The target is the cytoplasmic chaperone TorD from Gammaproteobacteria, possibly a single domain of it.

Target sequence: MTREEALNTAVKIVGGQTALANALSVKTGRGIRQQHIWNWLNRDGGLPAAYAPLVQSLCEEYGGSISCHDLCPEFYPMGASEPVSAN

Starting antibody Fv, numbered sequentially along each chain: VH: QVQLQQPGADLVRPGVSVKLSCKASGYNFFLYIINWVKQRPGQGLEWIGMIQPVVDLRRLSQKFKDKATLTVDKSSSTAYMQLSSPTSEDSAVYYCARMAIDTYAFDYWGQGTLVTVSA VL: DIVLTQSPASLTVSLGQRATISCRASKSITGSGSNSLEWYQQKPGQPPKLLIYRFSNLASGIPARFSGSGSRTDFTLTINPVEADDVATYYCQQNLQLPATFGGGTKLEIK

Folding the sequences together gives this model.
């Protein structure tokens, strides 16, 4: 799965590029637009790594599963991706 | 203006866990990953780990996975790092730093907390 | 883990001279995606301050006498001309993959 394919899977889970942009805008307080999602998919080579935790969380809210490793596999290597349990 | 406020010093007895704080202000705390960095006196910078405040997603370097615990208090915009079972090797300055969204650079740093583990 | 090797460990220059600090990465850091290499300045008793992000871009408020260059495994921070305010230790940092890693530092002194 490429970075672009993973982001496209997240787009499908959330219900479209505009839907993902709106959900990210709510979570971040930034004006994220459908064009930003399109650029990530078609020009930038995938989702910026700093957004990966937010997109993973959004997908979980919608009943889907896409991980930070799926979205940004080089930055978030597999095997160290599991959260440490809070005490 | 963006600020990460850390206490200047903490004197710690060996074996008594210490929880270091990093209070963020002047920006949207939930948007930015917080990193923790160790610096022993006269030495270089060593990455401990990071936490995303909204989703509580954590990543630790392998060296610190059994030493450090990262948490947040969303209501006070404060990140925490707990050091378990401190030894003299844990005596250092501990910084928190914000990761920029678009560049991944650590664009703002706290002033650091000097942790001294008494013998 | 990606190892960053800085050289020299320390250097002494006269005011107005050029200072050149090297950072070599154990793995190629390409400009693709979100990959980047950063430079930080740390003065005694202070936290690090961002100088250069994503290889060669000046951070806000940083004077143009600082510049970053290089590609793949070999990166350079240049200070030209060196001023008295530049007495500090300089670190490179990679943003290719976790864990984040820093170079060992280069201490700049004025003669």
């Amino acid at each position: 799965m490429t970075r672009e394919e993973a982001l496209n899977t997240a787009v499908k889970i959330v219900g479209g590029q505009t839907a993902l942009a709106n959900a990210l805008s709510v979570k971040t307080g930034r004006g994220i637009r459908q064009q930003h999602i399109w650029n990530w998919l078609n020009r930038d080579g995938g989702l910026p790594a700093a957004y990966a935790p937010l997109v993973q969380s959004l997908c979980e809210e919608y009943g889907g599963s896409i991980s930070c490793h799926d979205l940004c596999p080089e930055f978030y290597p597999m095997g160290a991706s599991e959260p440490v349990s809070a005490n | 203006q963006v600020q990460l406020q850390q206490p200047g010093a903490d004197l710690v007895r060996p074996g008594v866990s210490v929880k270091l704080s990093c209070k963020a202000s002047g920006y949207n705390f939930f948007l930015y990953i917080i990193n923790w960095v160790k610096q022993r006196p006269g030495q270089g910078l060593e990455w401990i780990g990071m936490i995303q405040p909204v989703v509580d997603l954590r990543r630790l370097s392998q060296k610190f996975k059994d030493k450090a615990t990262l948490t947040v208090d969303k209501s006070s915009s404060t990140a925490y790092m707990q050091l378990s079972s401190p030894t003299s090797e844990d005596s250092a300055v501990y910084y928190c730093a914000r990761m920029a969204i678009d560049t991944y650079a650590f664009d703002y740093w706290g002033q650091g907390t000097l942790v001294t583990v008494s013998a | 883990d990606i190892v960053l090797t800085q050289s020299p460990a320390s250097l002494t220059v006269s005011l107005g001279q050029r200072a050149t600090i090297s950072c070599r990465a154990s793995k190629s850091i390409t400009g693709s995606g979100s990959n980047s290499l950063e430079w930080y300045q740390q003065k005694p008793g202070q936290p690090p301050k961002l100088l250069i992000y994503r290889f060669s871009n000046l951070a806000s408020g940083i004077p143009a006498r600082f510049s970053g260059s290089g590609s793949r495994t070999d990166f350079t921070l240049t200070i030209n001309p060196v001023e008295a305010d530049d007495v500090a230790t300089y670190y490179c940092q990679q943003n290719l993959q976790l864990p984040a890693t820093f170079g060992g530092g280069t201490k700049l002194e004025i003669k």

All structures and binding effects described here are computational predictions, not measurements.

## Trial 1

Heavy N28Y and light S34H replace CDR1 residues that only graze the target, heavy N28 at T28 and light S34 at R3, P48 and A49. The pair may leave the binder about as potent as the starting design, which remains the incumbent. Light H34 meets target D44 and P48 and hydrogen-bonds to the G46 backbone, while heavy Y28 finds no lasting partner. The added contacts bring no evident benefit.

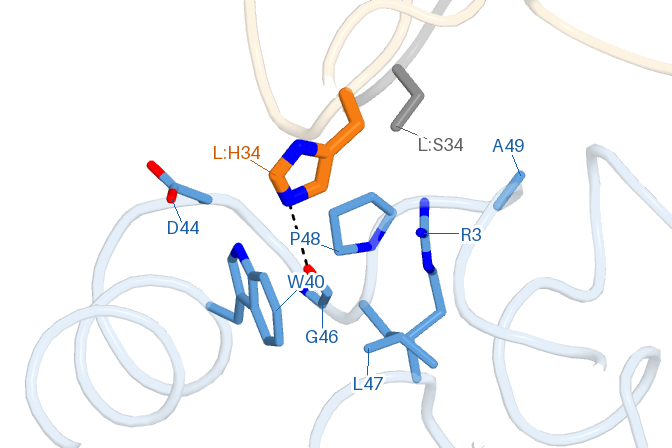
Light S34H near target D44, G46 and P48, with the old side chain gray, the new one orange and target residues blue. These views use one predicted model apiece and draw its polar contacts as dashes; the text goes by what most predictions agree on, which may be fewer bonds.

## Trial 2

Heavy I101Y alters a CDR-H3 residue resting against target Y51, and light N95K a CDR-L3 residue brushing target F75. For this variant, binding probably deteriorates. No reliable pose emerges. A bulky ring at heavy 101 or a charge beside target F75 could be responsible.

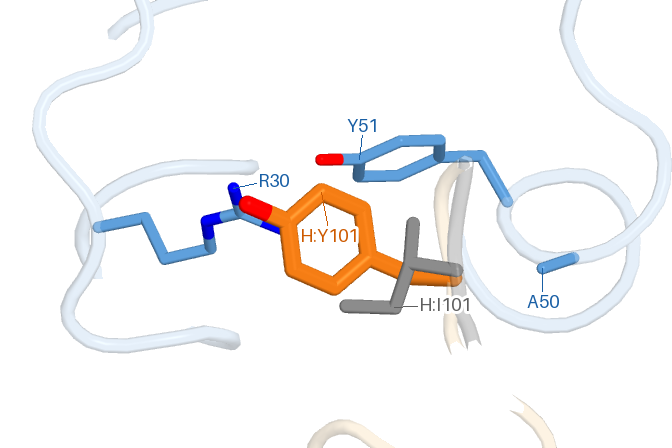
Heavy I101Y laid onto the incumbent's pose, beside target R30, A50 and Y51.

## Trial 3

Heavy Y104W is combined with light L96G. Heavy Y104 lies along target P48, A49 and A50 and hydrogen-bonds to the A49 backbone, while light L96 touches target E74. Binding is expected to decrease relative to the incumbent. The variant cannot be placed with confidence. Tryptophan may fit the tyrosine's site poorly, and glycine may loosen CDR-L3.

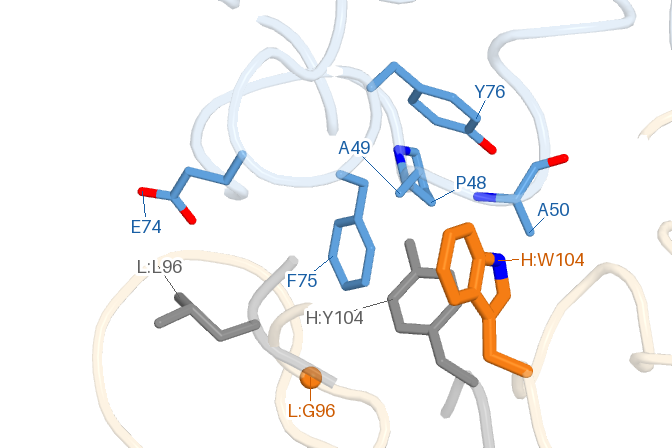
Heavy Y104W and light L96G with target P48, A49, A50 and E74.

## Trial 4

Light S34Y and light N95Y put tyrosines at two marginal contacts, the first near target R3, P48 and A49 and the second near F75. Predicted affinity is essentially unchanged, and the incumbent stays. In a shifted pose, light Y34 hydrogen-bonds to target R3 and touches A49, while light Y95 and heavy M99 settle against target F75. Both sites appear to accommodate a ring without a net gain.

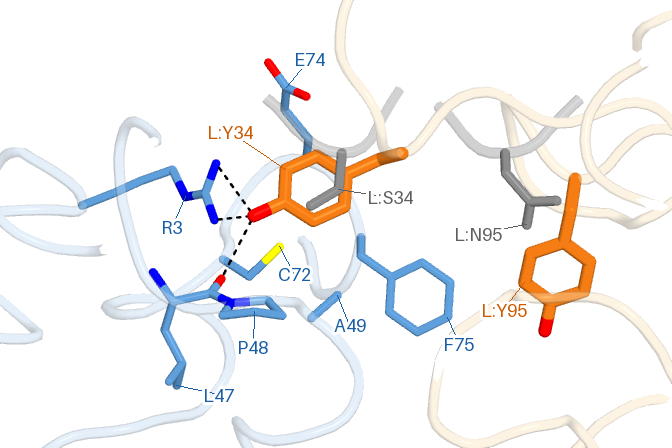
Light S34Y and N95Y with target R3, A49 and F75.

## Trial 5

Heavy R58Q changes a CDR-H2 residue touching target V84, and heavy Y104F removes the hydroxyl from the tyrosine bonded to the target A49 backbone. In summary, the pair is a predicted setback. The model gives no dependable pose. Loss of that hydrogen bond is a plausible cause, although the shorter, uncharged residue at heavy 58 may contribute.

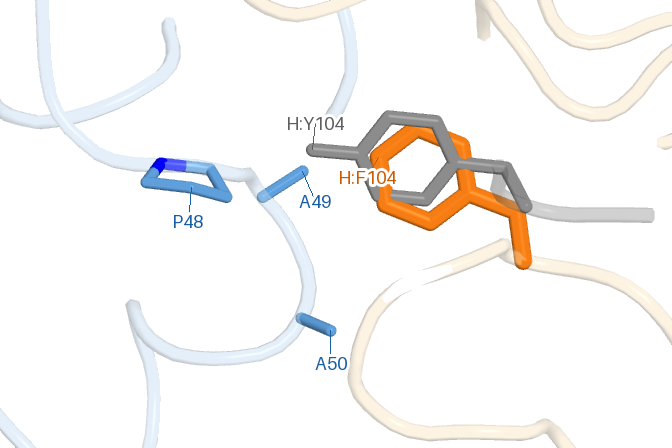
Heavy Y104F beside target P48, A49 and A50.

## Trial 6

Heavy L31H and heavy I101M replace residues contacting target T28 and Y51, respectively. When they are introduced, modelled binding is left about the same, and neither is retained. Heavy H31 hydrogen-bonds to the target T28 backbone and reaches R30, while heavy M101 spans A50 and Y51. Flexible, nonpolar methionine seems an adequate substitute for isoleucine.

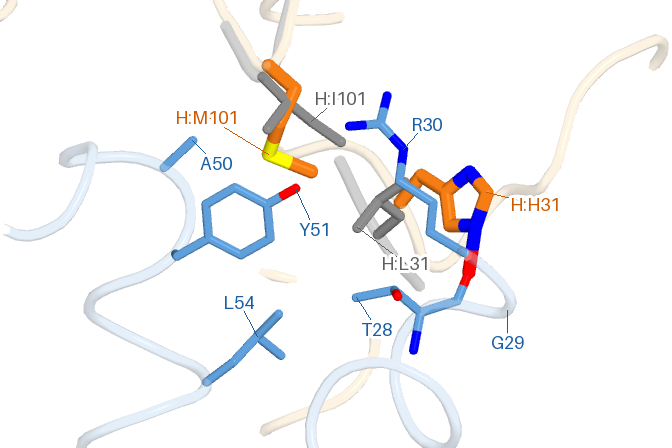
Heavy I101M and L31H with target T28, R30, A50 and Y51.

## Trial 7

Light G31R adds a long, positive side chain at a CDR-L1 position with no stable target contact. The replacement may render the binder far more potent, and the variant becomes the incumbent. Light R31 forms a salt bridge with target E74, and this charge pairing likely explains the gain. Heavy M99 and Y104 also come against target F75, while heavy M50 loosens from target Y76 and heavy Y104 from target A50.

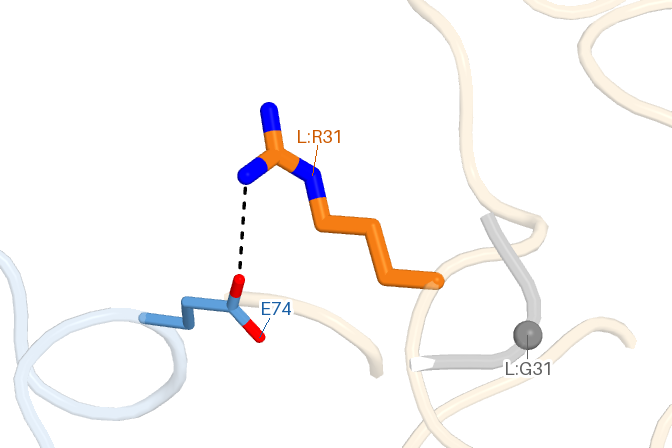
Light G31R beside target E74, with the old binder laid onto the new pose.

## Trial 8

Heavy Y104F is now paired with light L98R. Heavy Y104 bonds to the target A49 backbone and touches F75. Light L98 nestles against target F75 and Y76, with a main-chain hydrogen bond to F75. Binding probably deteriorates sharply. No trustworthy pose is obtained. The pair removes a hydroxyl and brings charge to an aromatic patch, and either could be costly.

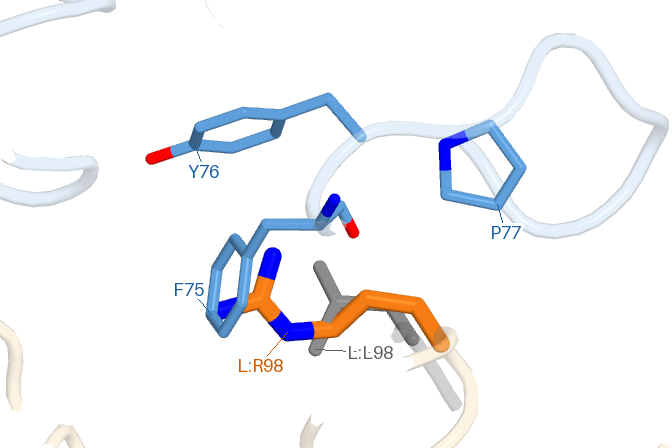
Light L98R laid onto the incumbent's pose, beside target F75, Y76 and P77.

## Trial 9

Heavy V55I enlarges a CDR-H2 residue touching target P53, L54 and S57, and light L96I reshapes one that skims target E74 and F75. Binding is expected to fall below the incumbent's. The pose shifts, heavy I55 keeps only target P53, and heavy N28 loses a hydrogen bond to the target T28 backbone. Light I96 remains peripheral, so the extra bulk at heavy 55 is the likelier, though unproven, cause.

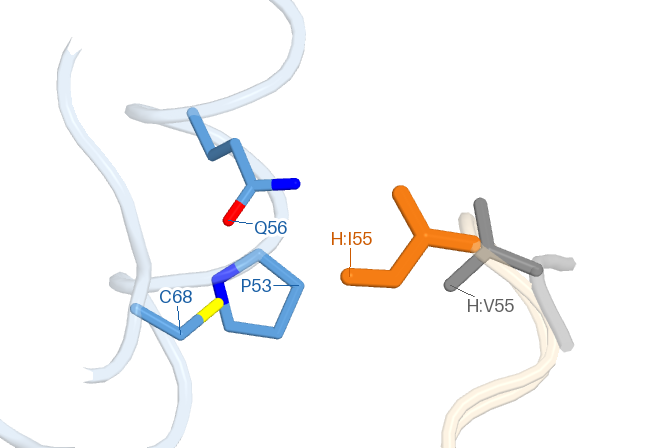
Heavy V55I with target P53, Q56 and C68, with the old binder laid onto the new pose.

## Trial 10

Heavy R59L replaces an arginine lying against target P83, and light R31S replaces the one paired with target E74. Predicted affinity is reduced. In a shifted pose, heavy L59 reaches target Y76, A80 and S81, but light S31 holds no steady contact. Loss of the salt bridge is the probable explanation, consistent with trial 7.

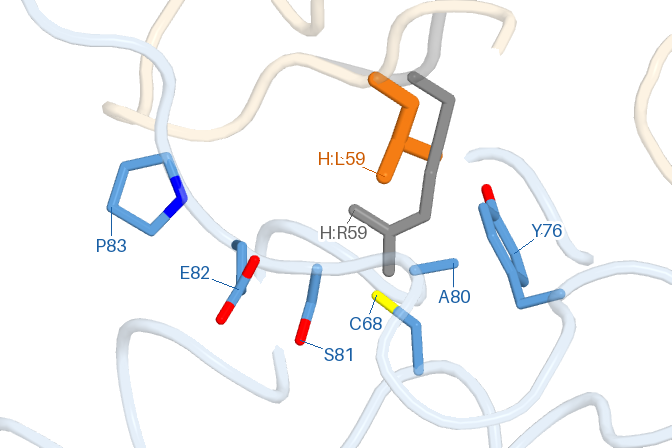
Heavy R59L among target Y76, A80, S81 and P83.

## Trial 11

Heavy R59P accompanies heavy Y104W, changing the residues that contact target P83 and target A49 and F75, respectively. In summary, the prediction is a large setback. The binder shifts, and heavy P59 scarcely reaches target V84. Heavy W104 gives up target A49, instead bonding to the F75 backbone and touching P77, while heavy L31 leaves target T28 and R30. The indole may displace the binder, and proline may distort CDR-H2.

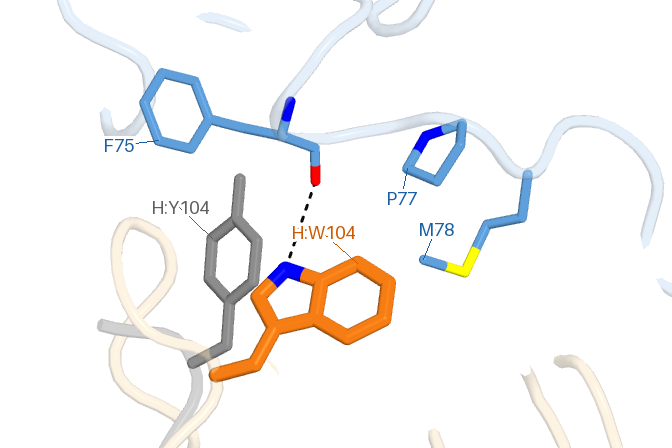
Heavy Y104W with target F75, P77 and M78, with the old binder laid onto the new pose.

## Trial 12

Heavy M50S shortens a CDR-H2 residue that only lightly touches target F75 and Y76. When it is introduced alone, predicted binding is greatly weakened. No confident placement remains. Such light contacts hardly explain the effect, so the methionine may instead fill space that supports the surrounding loops.

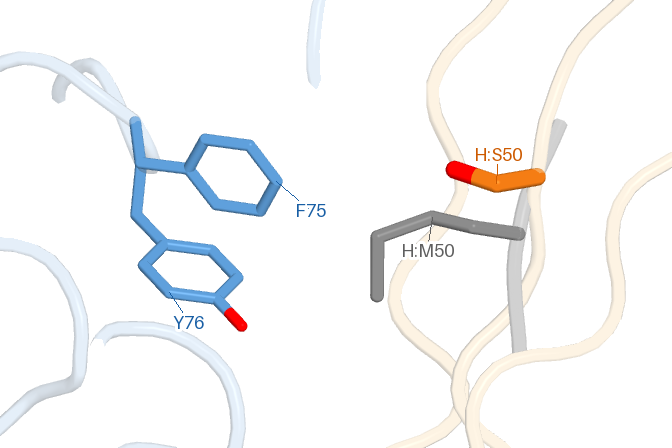
Heavy M50S near target F75 and Y76.

## Trial 13

Heavy I33Y replaces a CDR-H1 residue grazing target A49, A50 and Y76, and heavy R59Y replaces the arginine at target P83. Together they may render the binder far less potent than the incumbent. It adopts a different pose in which neither tyrosine has a stable target contact. One or both rings may be too bulky for the earlier arrangement.

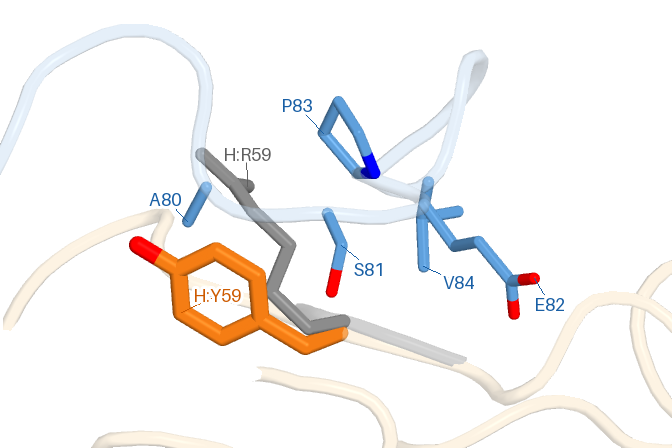
Heavy R59Y near target A80 to V84, with the old binder laid onto the new pose.

## Trial 14

Heavy V54L lengthens a CDR-H2 residue contacting target K27 and L54, and heavy D102E lengthens a CDR-H3 residue with no steady partner. Binding probably improves, and both enter the incumbent. Heavy L54 keeps the same partners, and heavy E102 still has none. Nearby, heavy R59 gains target Y76 and S81, and heavy L60 forms a main-chain hydrogen bond with target E82. Leucine may fill its site better and help seat the loop, but neither replacement is tested alone.

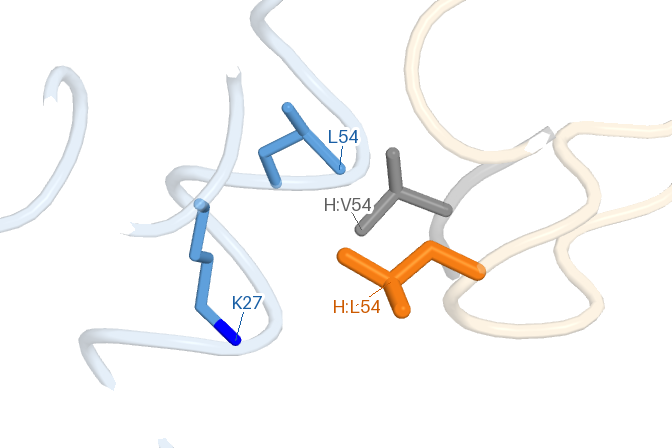
Heavy V54L against target K27 and L54.

## Trial 15

Heavy D56N neutralizes a CDR-H2 residue lacking stable target contact, and heavy L57F enlarges its neighbor, which touches target P53 and C68. Binding is expected to increase, and both are carried forward. Heavy N56 meets target N87, while heavy F57 keeps the leucine's partners and adds target Y76. Heavy I33 closes onto target A50 as heavy M99 leaves it. The ring plausibly covers this nonpolar surface more fully, although removing the charge may also help.

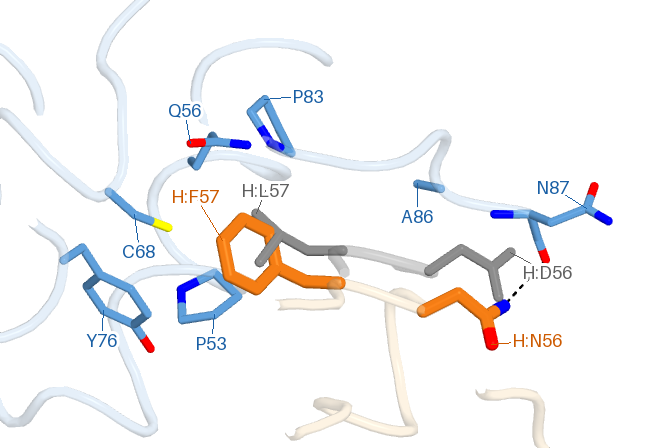
Heavy L57F and D56N with target P53, C68, Y76 and N87.

## Trial 16

Heavy N28T replaces the CDR-H1 asparagine that hydrogen-bonds to the target T28 backbone. Predicted affinity is about unchanged, so the incumbent stands. The threonine makes no lasting contact, and the pose shifts. Heavy Y32 bonds to target R30 and heavy I33 gains target A49 and F75, while heavy Q52 and L54 lose contacts. These changes may offset one another.

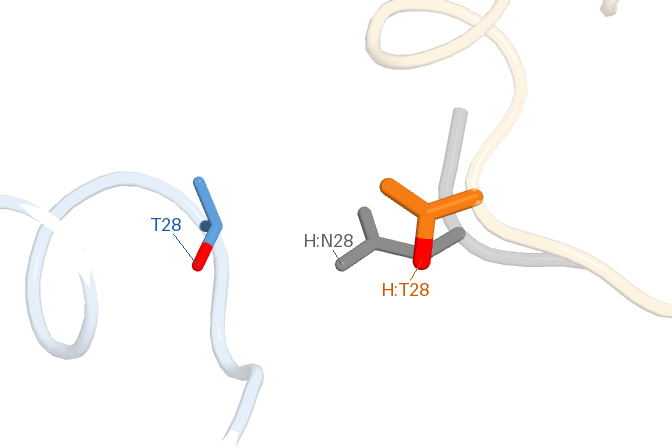
Heavy N28T beside target T28.

## What the predictions favor

The best design is that of trial 15, carrying light G31R and heavy V54L, D56N, L57F and D102E. It has a confidently modelled interface and is predicted to bind far better than the starting design.

Final sequence: VH: QVQLQQPGADLVRPGVSVKLSCKASGYNFFLYIINWVKQRPGQGLEWIGMIQPLVNFRRLSQKFKDKATLTVDKSSSTAYMQLSSPTSEDSAVYYCARMAIETYAFDYWGQGTLVTVSA VL: DIVLTQSPASLTVSLGQRATISCRASKSITRSGSNSLEWYQQKPGQPPKLLIYRFSNLASGIPARFSGSGSRTDFTLTINPVEADDVATYYCQQNLQLPATFGGGTKLEIK

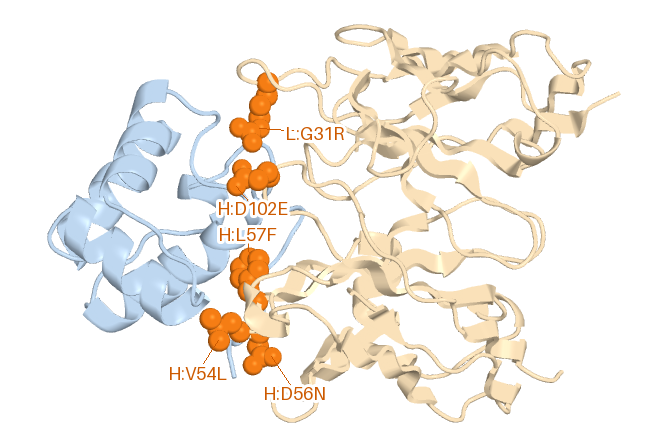
The final complex, with the target pale blue, the binder pale orange and side chains differing from the start as orange spheres.

The predictions most clearly favor a long, positive side chain at light 31 to pair with target E74, even with target R3 nearby. They also favor nonpolar cover for target F75 and Y76, supplied by light L98 and heavy M99 and F57, along with the main-chain bond from light L98. Along the target helix bearing P53 and L54, the favored set is leucine at heavy 54, valine at 55 and phenylalanine at 57, with neutral asparagine at 56 reaching target N87. Each of these preferences in heavy 54 to 57 rests on paired replacements.

Heavy 104 appears to need tyrosine, which offers a ring to target F75 and a hydroxyl to the A49 backbone. Heavy 101 suits an aliphatic residue against target A50 and Y51, and heavy R58 and R59 are best kept along the target's C-terminal tail. Heavy 28 and 31 and light 34 tolerate change without predicted gain.

The clearest change to avoid is shrinking heavy M50 to serine. With less certainty, because they occur only in pairs, the predictions also disfavor phenylalanine or tryptophan at heavy 104, tyrosine at heavy 33 or 101, glycine or isoleucine at light 96, and positive charge at light 95 or 98.